Side-chain changes in a minibinder for a PF11367 family protein

The binder covers a surface made of one helix face and the loop that follows it, where aromatic and aliphatic side chains lie beside charged ones. This surface belongs to the target, a PF11367 family protein from Actinomycetota, and the 84-residue minibinder meets it with helices 1 and 2. All structures and binding outcomes here are computed predictions, untested by experiment.

Target sequence: MQLSFLVAKALLEGDFASYFASLPSADMEPEPIVVREGRLERVSRMEHEERGTVTVAVMVVREVAAKAEADAIACERWIRRYGWEPVAENGSWRIAGLDTTAPAFKERDGSGRFVWTFDVVLTVVRSL

Starting binder: LKEFVNQFQPAFHKKLKENKPIMTDKQKQQAIDLGINSAQDILALAEKIEREGKVSLEEGKRIMRERMDYHNKKVEEFFEKVKQ

The predicted pose of the binder on its target:
Amino acid sequence: MQLSFLVAKALLEGDFASYFASLPSADMEPEPIVVREGRLERVSRMEHEERGTVTVAVMVVREVAAKAEADAIACERWIRRYGWEPVAENGSWRIAGLDTTAPAFKERDGSGRFVWTFDVVLTVVRSL
Amino acid sequence: LKEFVNQFQPAFHKKLKENKPIMTDKQKQQAIDLGINSAQDILALAEKIEREGKVSLEEGKRIMRERMDYHNKKVEEFFEKVKQ
């Protein structure tokens, strides 16, 4: 399941440069957005369909606290308003719903940058 | 080896930003798909090499450099066509 790549794609369409998996160094990218995919968690199983959730974490890193907050809110707003279409995936999982958590301060990184995060929670469905 | 994706992505983002004013919406979408697919391939290759444990660290780095250079070339070729 490669749902983090779909979130990263949506962010790039909104001019939010995004990175996978790990936080790049401050020298390489002072203001990154990092996208990480969590586990698929199964929610329910019916006779002919199964539903689950996948959580994609979005971390917005900025050198200025107010900018980190504002940019995280803008990212979350863009994600909520992005024109998501159903996507057929390998293994038959499709996106059936999307929600987000409120952006919140998480930590300061090793170079003193401010990290704000929110989750993109995707509801996925497959036929049985 | 996953750190190679962090070498690819900044260069890609720079080219995307530089060429944004001259791209159609379709070309912008194609560029974004290219960059995402390349980053995904680089990360998947790094994970495969680490999982299988069949090569030395230095050989793993050489393989990753070669794959990253391939993707950088594809990105360069795409943006050269945009400028035509």
């Amino acid at each position: 399941m490669q749902l983090s790549f779909l979130v990263a794609k949506a962010l790039l369409e909104g001019d939010f440069a995004s990175y996978f998996a790990s936080l790049p160094s401050a020298d390489m990218e002072p203001e990154p957005i990092v996208v990480r995919e969590g586990r698929l968690e199964r929610v329910s199983r019916m006779e002919h369909e199964e539903r689950g959730t996948v959580t994609v974490a979005v971390m917005v890193v900025r050198e200025v606290a107010a900018k980190a907050e504002a940019d995280a809110i803008a990212c979350e707003r863009w994600i909520r308003r992005y024109g998501w279409e159903p996507v057929a995936e390998n293994g038959s999982w499709r996106i059936a719903g999307l929600d987000t958590t409120a952006p919140a301060f998480k930590e300061r990184d090793g170079s003193g940058r401010f990290v704000w995060t929110f989750d993109v929670v995707l509801t996925v469905v497959r036929s049985l | 080896l996953k750190e190679f994706v962090n070498q690819f992505q900044p260069a890609f983002h720079k080219k995307l930003k530089e060429n944004k004013p001259i791209m159609t919406d379709k070309q912008k979408q194609q560029a974004i798909d290219l960059g995402i697919n390349s980053a995904q391939d680089i990360l998947a290759l790094a994970e495969k090499i680490e999982r299988e444990g069949k090569v030395s660290l230095e050989e793993g780095k050489r393989i990753m450099r070669e794959r990253m250079d391939y993707h950088n070339k594809k990105v360069e070729e795409f943006f050269e066509k945009v400028k035509q």

Each mutant is made from the best design so far, called the reference, and compared with it. Changes are always in the binder.

Say we engineer I32→L and L43→K into helix 2, where I32 rests against target K9, L12 and E13, and L43 against target A21. Gain, loss, or no real change in binding? A predicted loss. L32 keeps the same neighbours and K43 hydrogen bonds to target Q2, but the A21 contact goes, as does some helix 1 packing on target Y19 and M28. Lost nonpolar contact may be the cause, though neither change can be singled out.

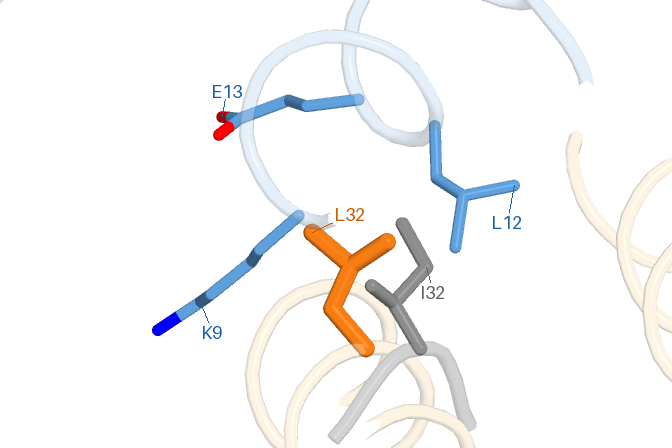
I32→L beside target K9, L12 and E13, with the old side chain gray, the new one orange and target residues blue. Throughout, dashed lines are the polar contacts of just the one model drawn; a bond that most other predictions lack is treated as absent in the text.

In helix 1, N6 hydrogen bonds to target S22 and touches P24, while D33 in helix 2 forms a salt bridge with target K9. Is binding better after N6→Y and D33→S, or not? Not better; it is predicted to be about the same. Y6 keeps both partners and S33 hydrogen bonds to K9, so each plausibly stands in for the residue it replaces.

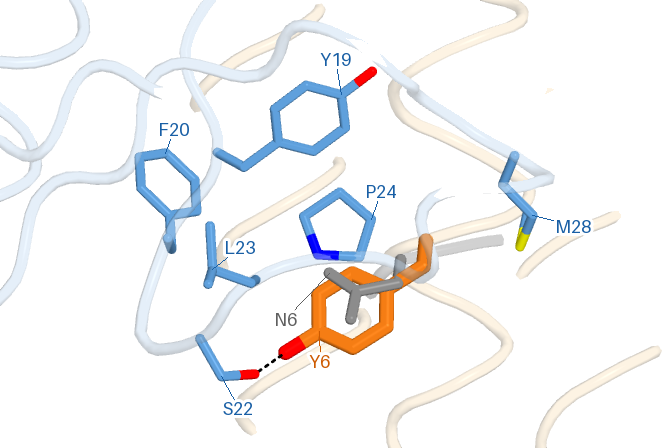
N6→Y with target Y19, S22 and P24.

I36, in helix 2, nestles among target F5, A8, K9, L12 and F20. How would binding shift if the binder took on I36→A? It is expected to weaken. Alanine reaches only F5 and K9, and its lone methyl group probably leaves this largely hydrophobic patch underfilled.

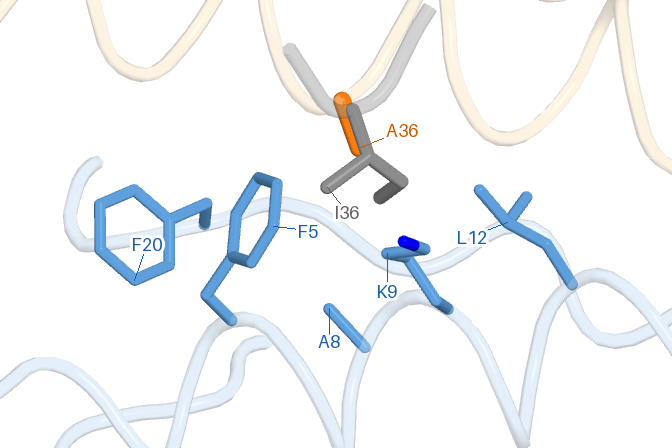
I36→A among target F5, A8, K9, L12 and F20.

Q9, in helix 1, lies against target Y19 and hydrogen bonds to the backbone of S18 and F20. A39, in helix 2, also touches F20. Is a mutant with Q9→W and A39→H worth pursuing? No, it is predicted to bind far worse. The binder cannot be placed reliably, so the new contacts are unknown. Two larger rings may crowd the target loop.

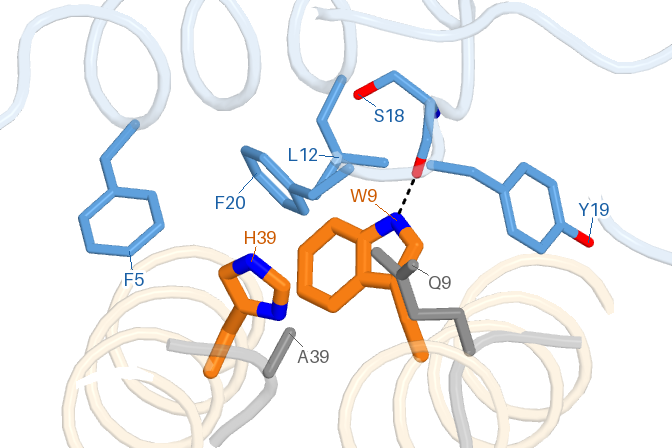
Q9→W and A39→H with target S18, Y19 and F20.

Suppose we make Q29→R and I36→Y in helix 2, replacing a hydrogen bond partner of target E13 and the isoleucine in the hydrophobic patch. Gain, loss, or no real change? A computed loss, with no dependable bound arrangement. Arginine might seem to suit a glutamate, and tyrosine may be too bulky for the patch, but their effects cannot be separated.

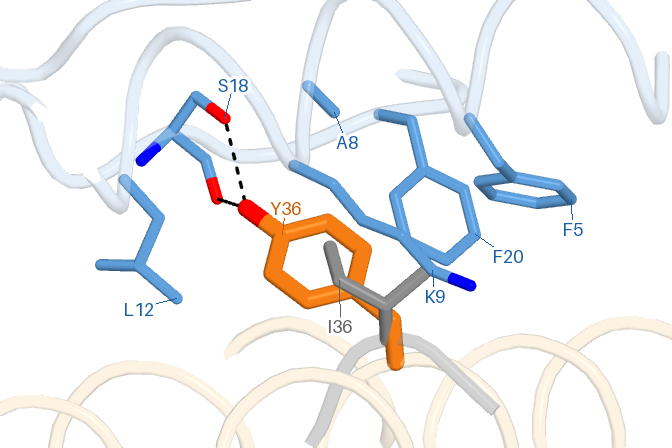
I36→Y with target F5, A8, L12 and F20.

Is binding better after Q29→D alone, at the same hydrogen bond to target E13? Not better; the prediction is essentially unchanged. D29 puts a negative charge near the negative E13 with no evident penalty, which suggests that the original bond contributes little.

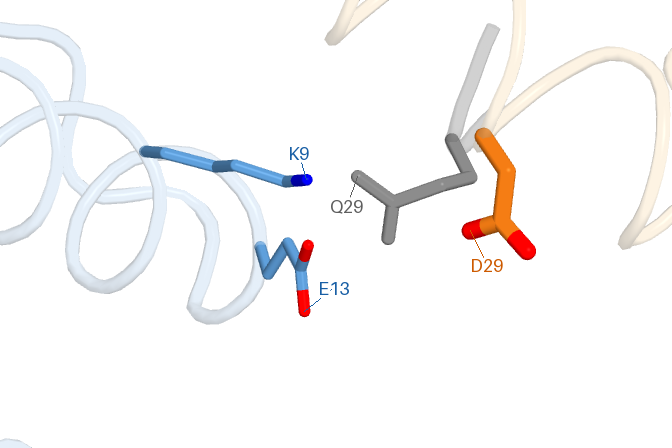
Q29→D near target K9 and E13.

K28, in helix 2, forms a salt bridge with target D15. How would binding shift with K28→S and, in the hydrophobic patch, I36→V? It is not expected to shift much. S28 makes no lasting contact, while V36 still meets target F5, K9 and F20. Valine, branched like isoleucine, apparently fills enough of the space where alanine does not.

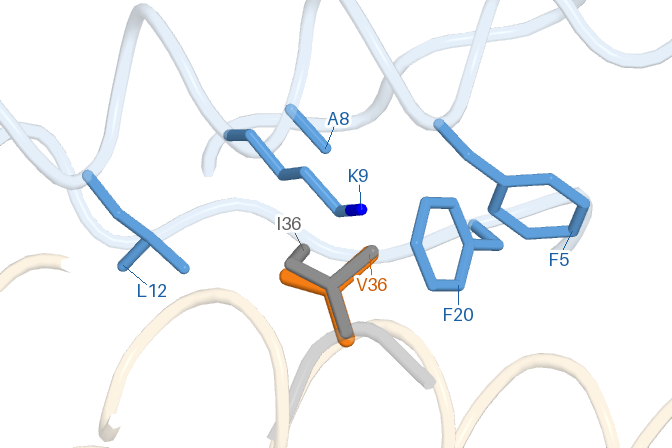
I36→V among target F5, A8, K9, L12 and F20.

In helix 1, V5 only grazes target F20, and N6 meets target S22 and P24. Are V5→W and N6→Y worth pursuing together? No, modelled binding is worse. W5 lies against F20 and hydrogen bonds to its backbone, and Y6 holds S22, but binder A39 and L43 lose touch with target F20 and A21. The new contacts may come at the expense of helix 2.

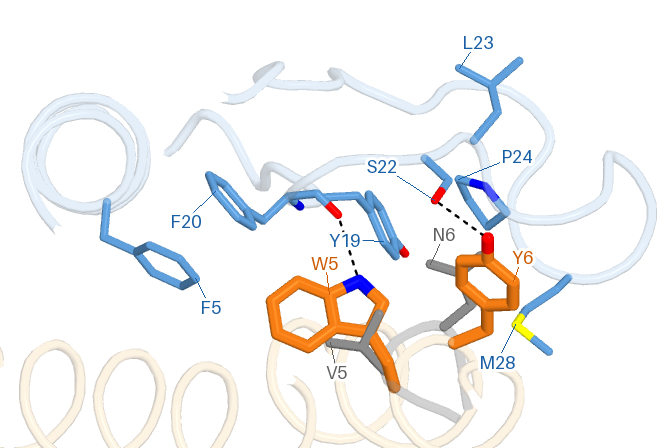
V5→W and N6→Y with target F20, S22 and P24.

Say we introduce K20→Y and Q29→W, where K20 of helix 1 leans on target D15 in a salt bridge and Q29 bonds to target E13. Gain, loss, or no real change? A large predicted loss. No trustworthy pose emerges to explain it, though large aromatic rings may be a poor match for this acidic stretch.

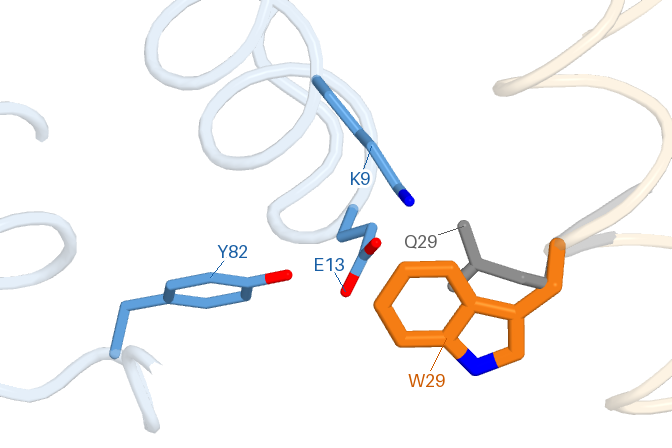
Q29→W laid onto the earlier design's pose, with target K9, E13 and Y82.

Is binding better after K28→R, which swaps the lysine paired with target D15 for another positive residue? Better, yes, by prediction. R28 keeps the salt bridge and adds a hydrogen bond to the backbone of target L12, probably because its guanidinium group can serve several acceptors at once. This mutant becomes the reference.

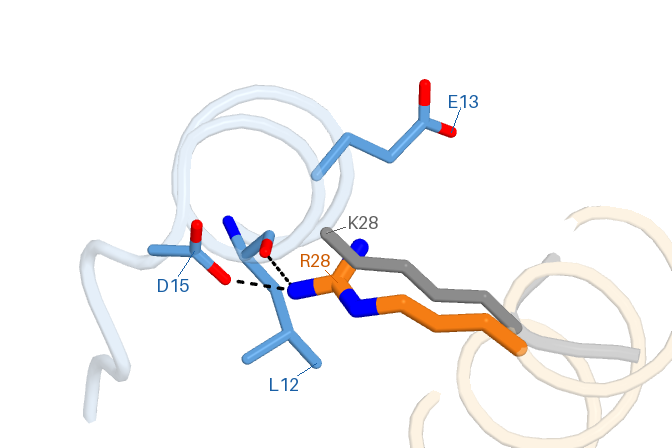
K28→R with target L12, E13 and D15.

In this reference, L16 of helix 1 just brushes target L12, and L43 has no persistent partner. How would binding shift with L16→F and L43→W? It is predicted to strengthen greatly. F16 settles against L12, and W43 spreads over target F5, F20, A21 and E37. The rings seem to span gaps that the leucines leave open, and both changes are carried forward.

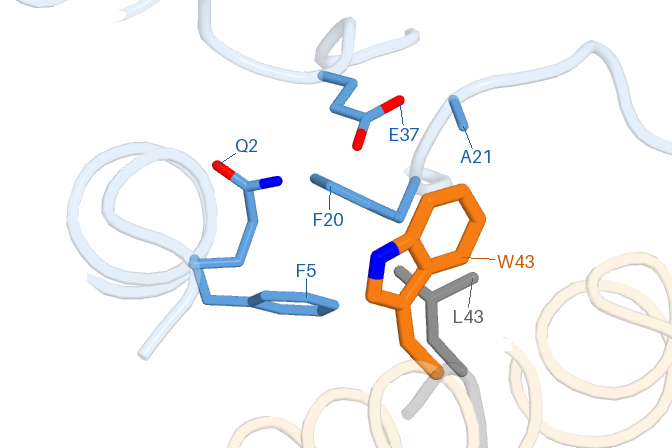
L43→W with target F5, F20, A21 and E37.

Q40, in helix 2, rests on target F5, and Q29 still bonds to target E13. Is a mutant with Q29→R and Q40→I worth pursuing? No, it is computed to bind worse. I40 stays on F5, but R29 finds no stable partner. Binder I36 also loses F5, and Q9 its bond to the target F20 backbone, so the cost may lie in disturbed contacts elsewhere.

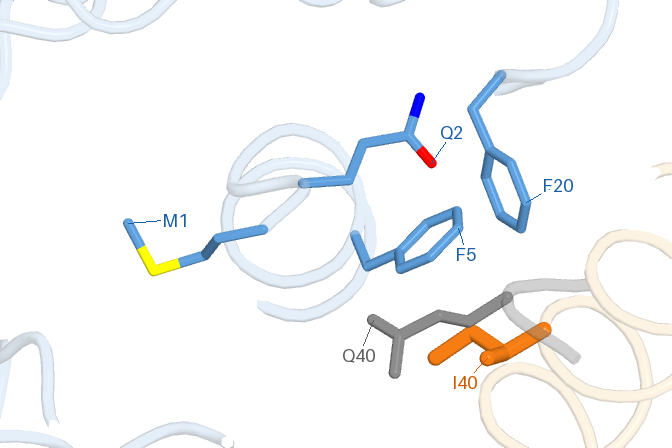
Q40→I with target Q2, F5 and F20.

Suppose helix 1 takes Q9→M and P10→L. Both old residues touch target Y19, with Q9 also bonding to the loop backbone and P10 meeting target M28. Gain, loss, or no real change? A predicted gain, and both join the reference. M9 lies against target Y19 and F20, L10 keeps proline's partners, and binder N6 now bonds to the F20 backbone. Added nonpolar contact may help, as may removing a proline from a helix.

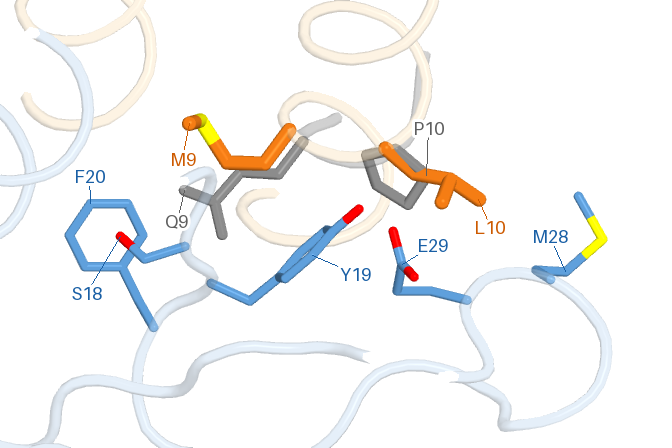
Q9→M and P10→L with target Y19, F20 and M28.

R28 now pairs with target D15, leans on E13 and bonds to the backbone of L12 and E13. Is binding better after the reversal R28→K? Not better; it is predicted to be about level, and R28 stays. Lysine only skims E13 and D15, so the contacts do not explain why arginine's earlier advantage fades.

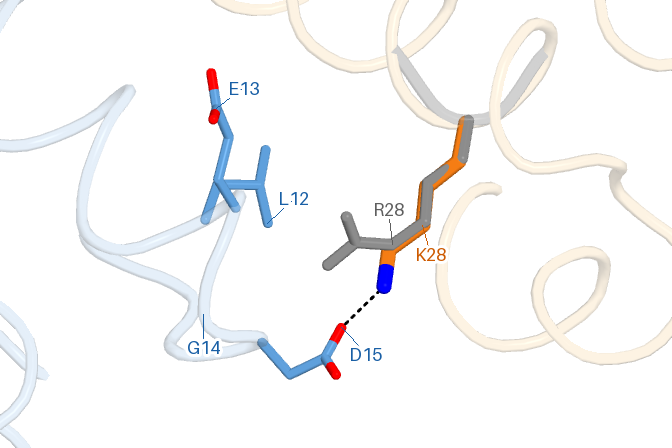
R28→K with target L12, E13, G14 and D15.

L10 sits against target Y19 and M28, and F16 against target L12. How would binding shift with L10→M and F16→I? It is expected to hold steady. M10 keeps the same partners, while I16 hardly reaches L12. This hints that W43 matters more than F16 in their joint gain, though neither is tested alone.

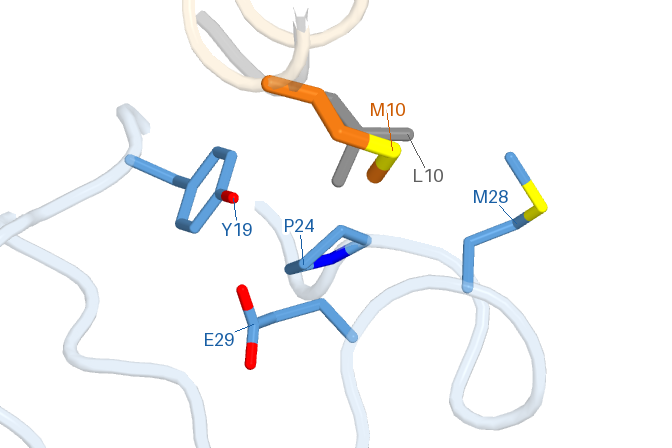
L10→M with target Y19, P24 and M28.

Is Q29→S, which shortens the side chain bonded to target E13, worth pursuing? Not for binding, which is modelled as about the same. Serine makes no lasting contact, again suggesting that this hydrogen bond is dispensable.

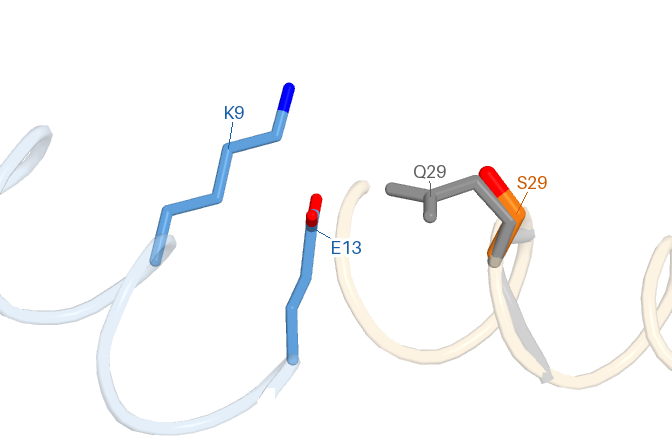
Q29→S near target K9 and E13.

Say we engineer N6→M and A39→Y. N6 touches target Y19 and bonds to the backbone of F20 and S22, while A39 sits against target F5 and F20. Gain, loss, or no real change? A large computed loss, leaving the binder's placement uncertain. Methionine cannot replace asparagine's hydrogen bonds, and tyrosine may not fit in alanine's space. Either could be responsible.

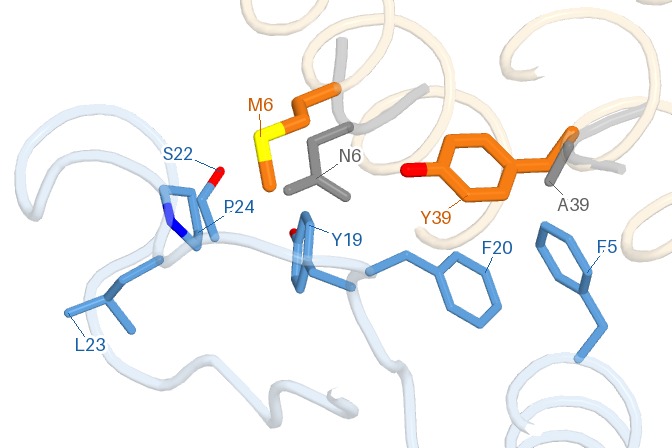
N6→M and A39→Y with target F5, Y19, F20 and S22.

The best design overall carries Q9→M, P10→L, L16→F, K28→R and L43→W, and is predicted to bind far better than the start, with a confidently modelled interface.

Its sequence: LKEFVNQFMLAFHKKFKENKPIMTDKQRQQAIDLGINSAQDIWALAEKIEREGKVSLEEGKRIMRERMDYHNKKVEEFFEKVKQ

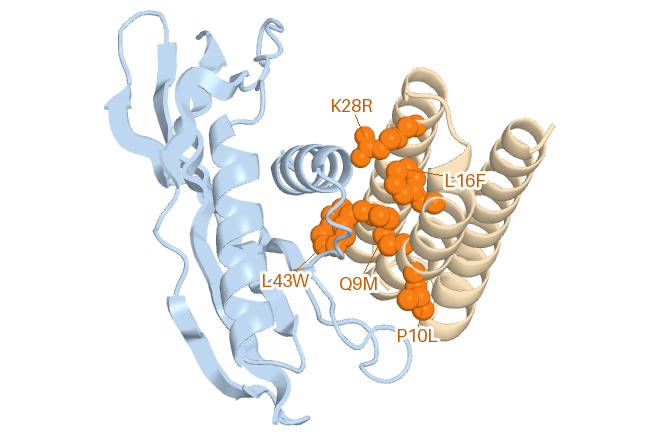
The whole final complex, with the target pale blue, the binder pale orange and side chains that differ from the start as orange spheres.

The predictions favor a binder that covers target F5, L12, Y19 and F20 with well-fitted hydrophobic side chains. On helix 2, that means isoleucine or valine at 36, tryptophan at 43 and probably a small residue at 39. On helix 1, it means methionine at 9 together with leucine or methionine at 10, phenylalanine or isoleucine at 16, and a side chain at 6 that can hydrogen bond to the target loop.

Near target D15, the favored design offers positive charge from K20 and R28, although the benefit of arginine depends on the rest of the binder. Positions 29 and 33 tolerate small polar residues. The predictions argue against alanine at 36. They also disfavor rings at 5, 9, 20, 36 and 39, arginine or tryptophan at 29, and lysine at 43, with less certainty because each appears only alongside another change.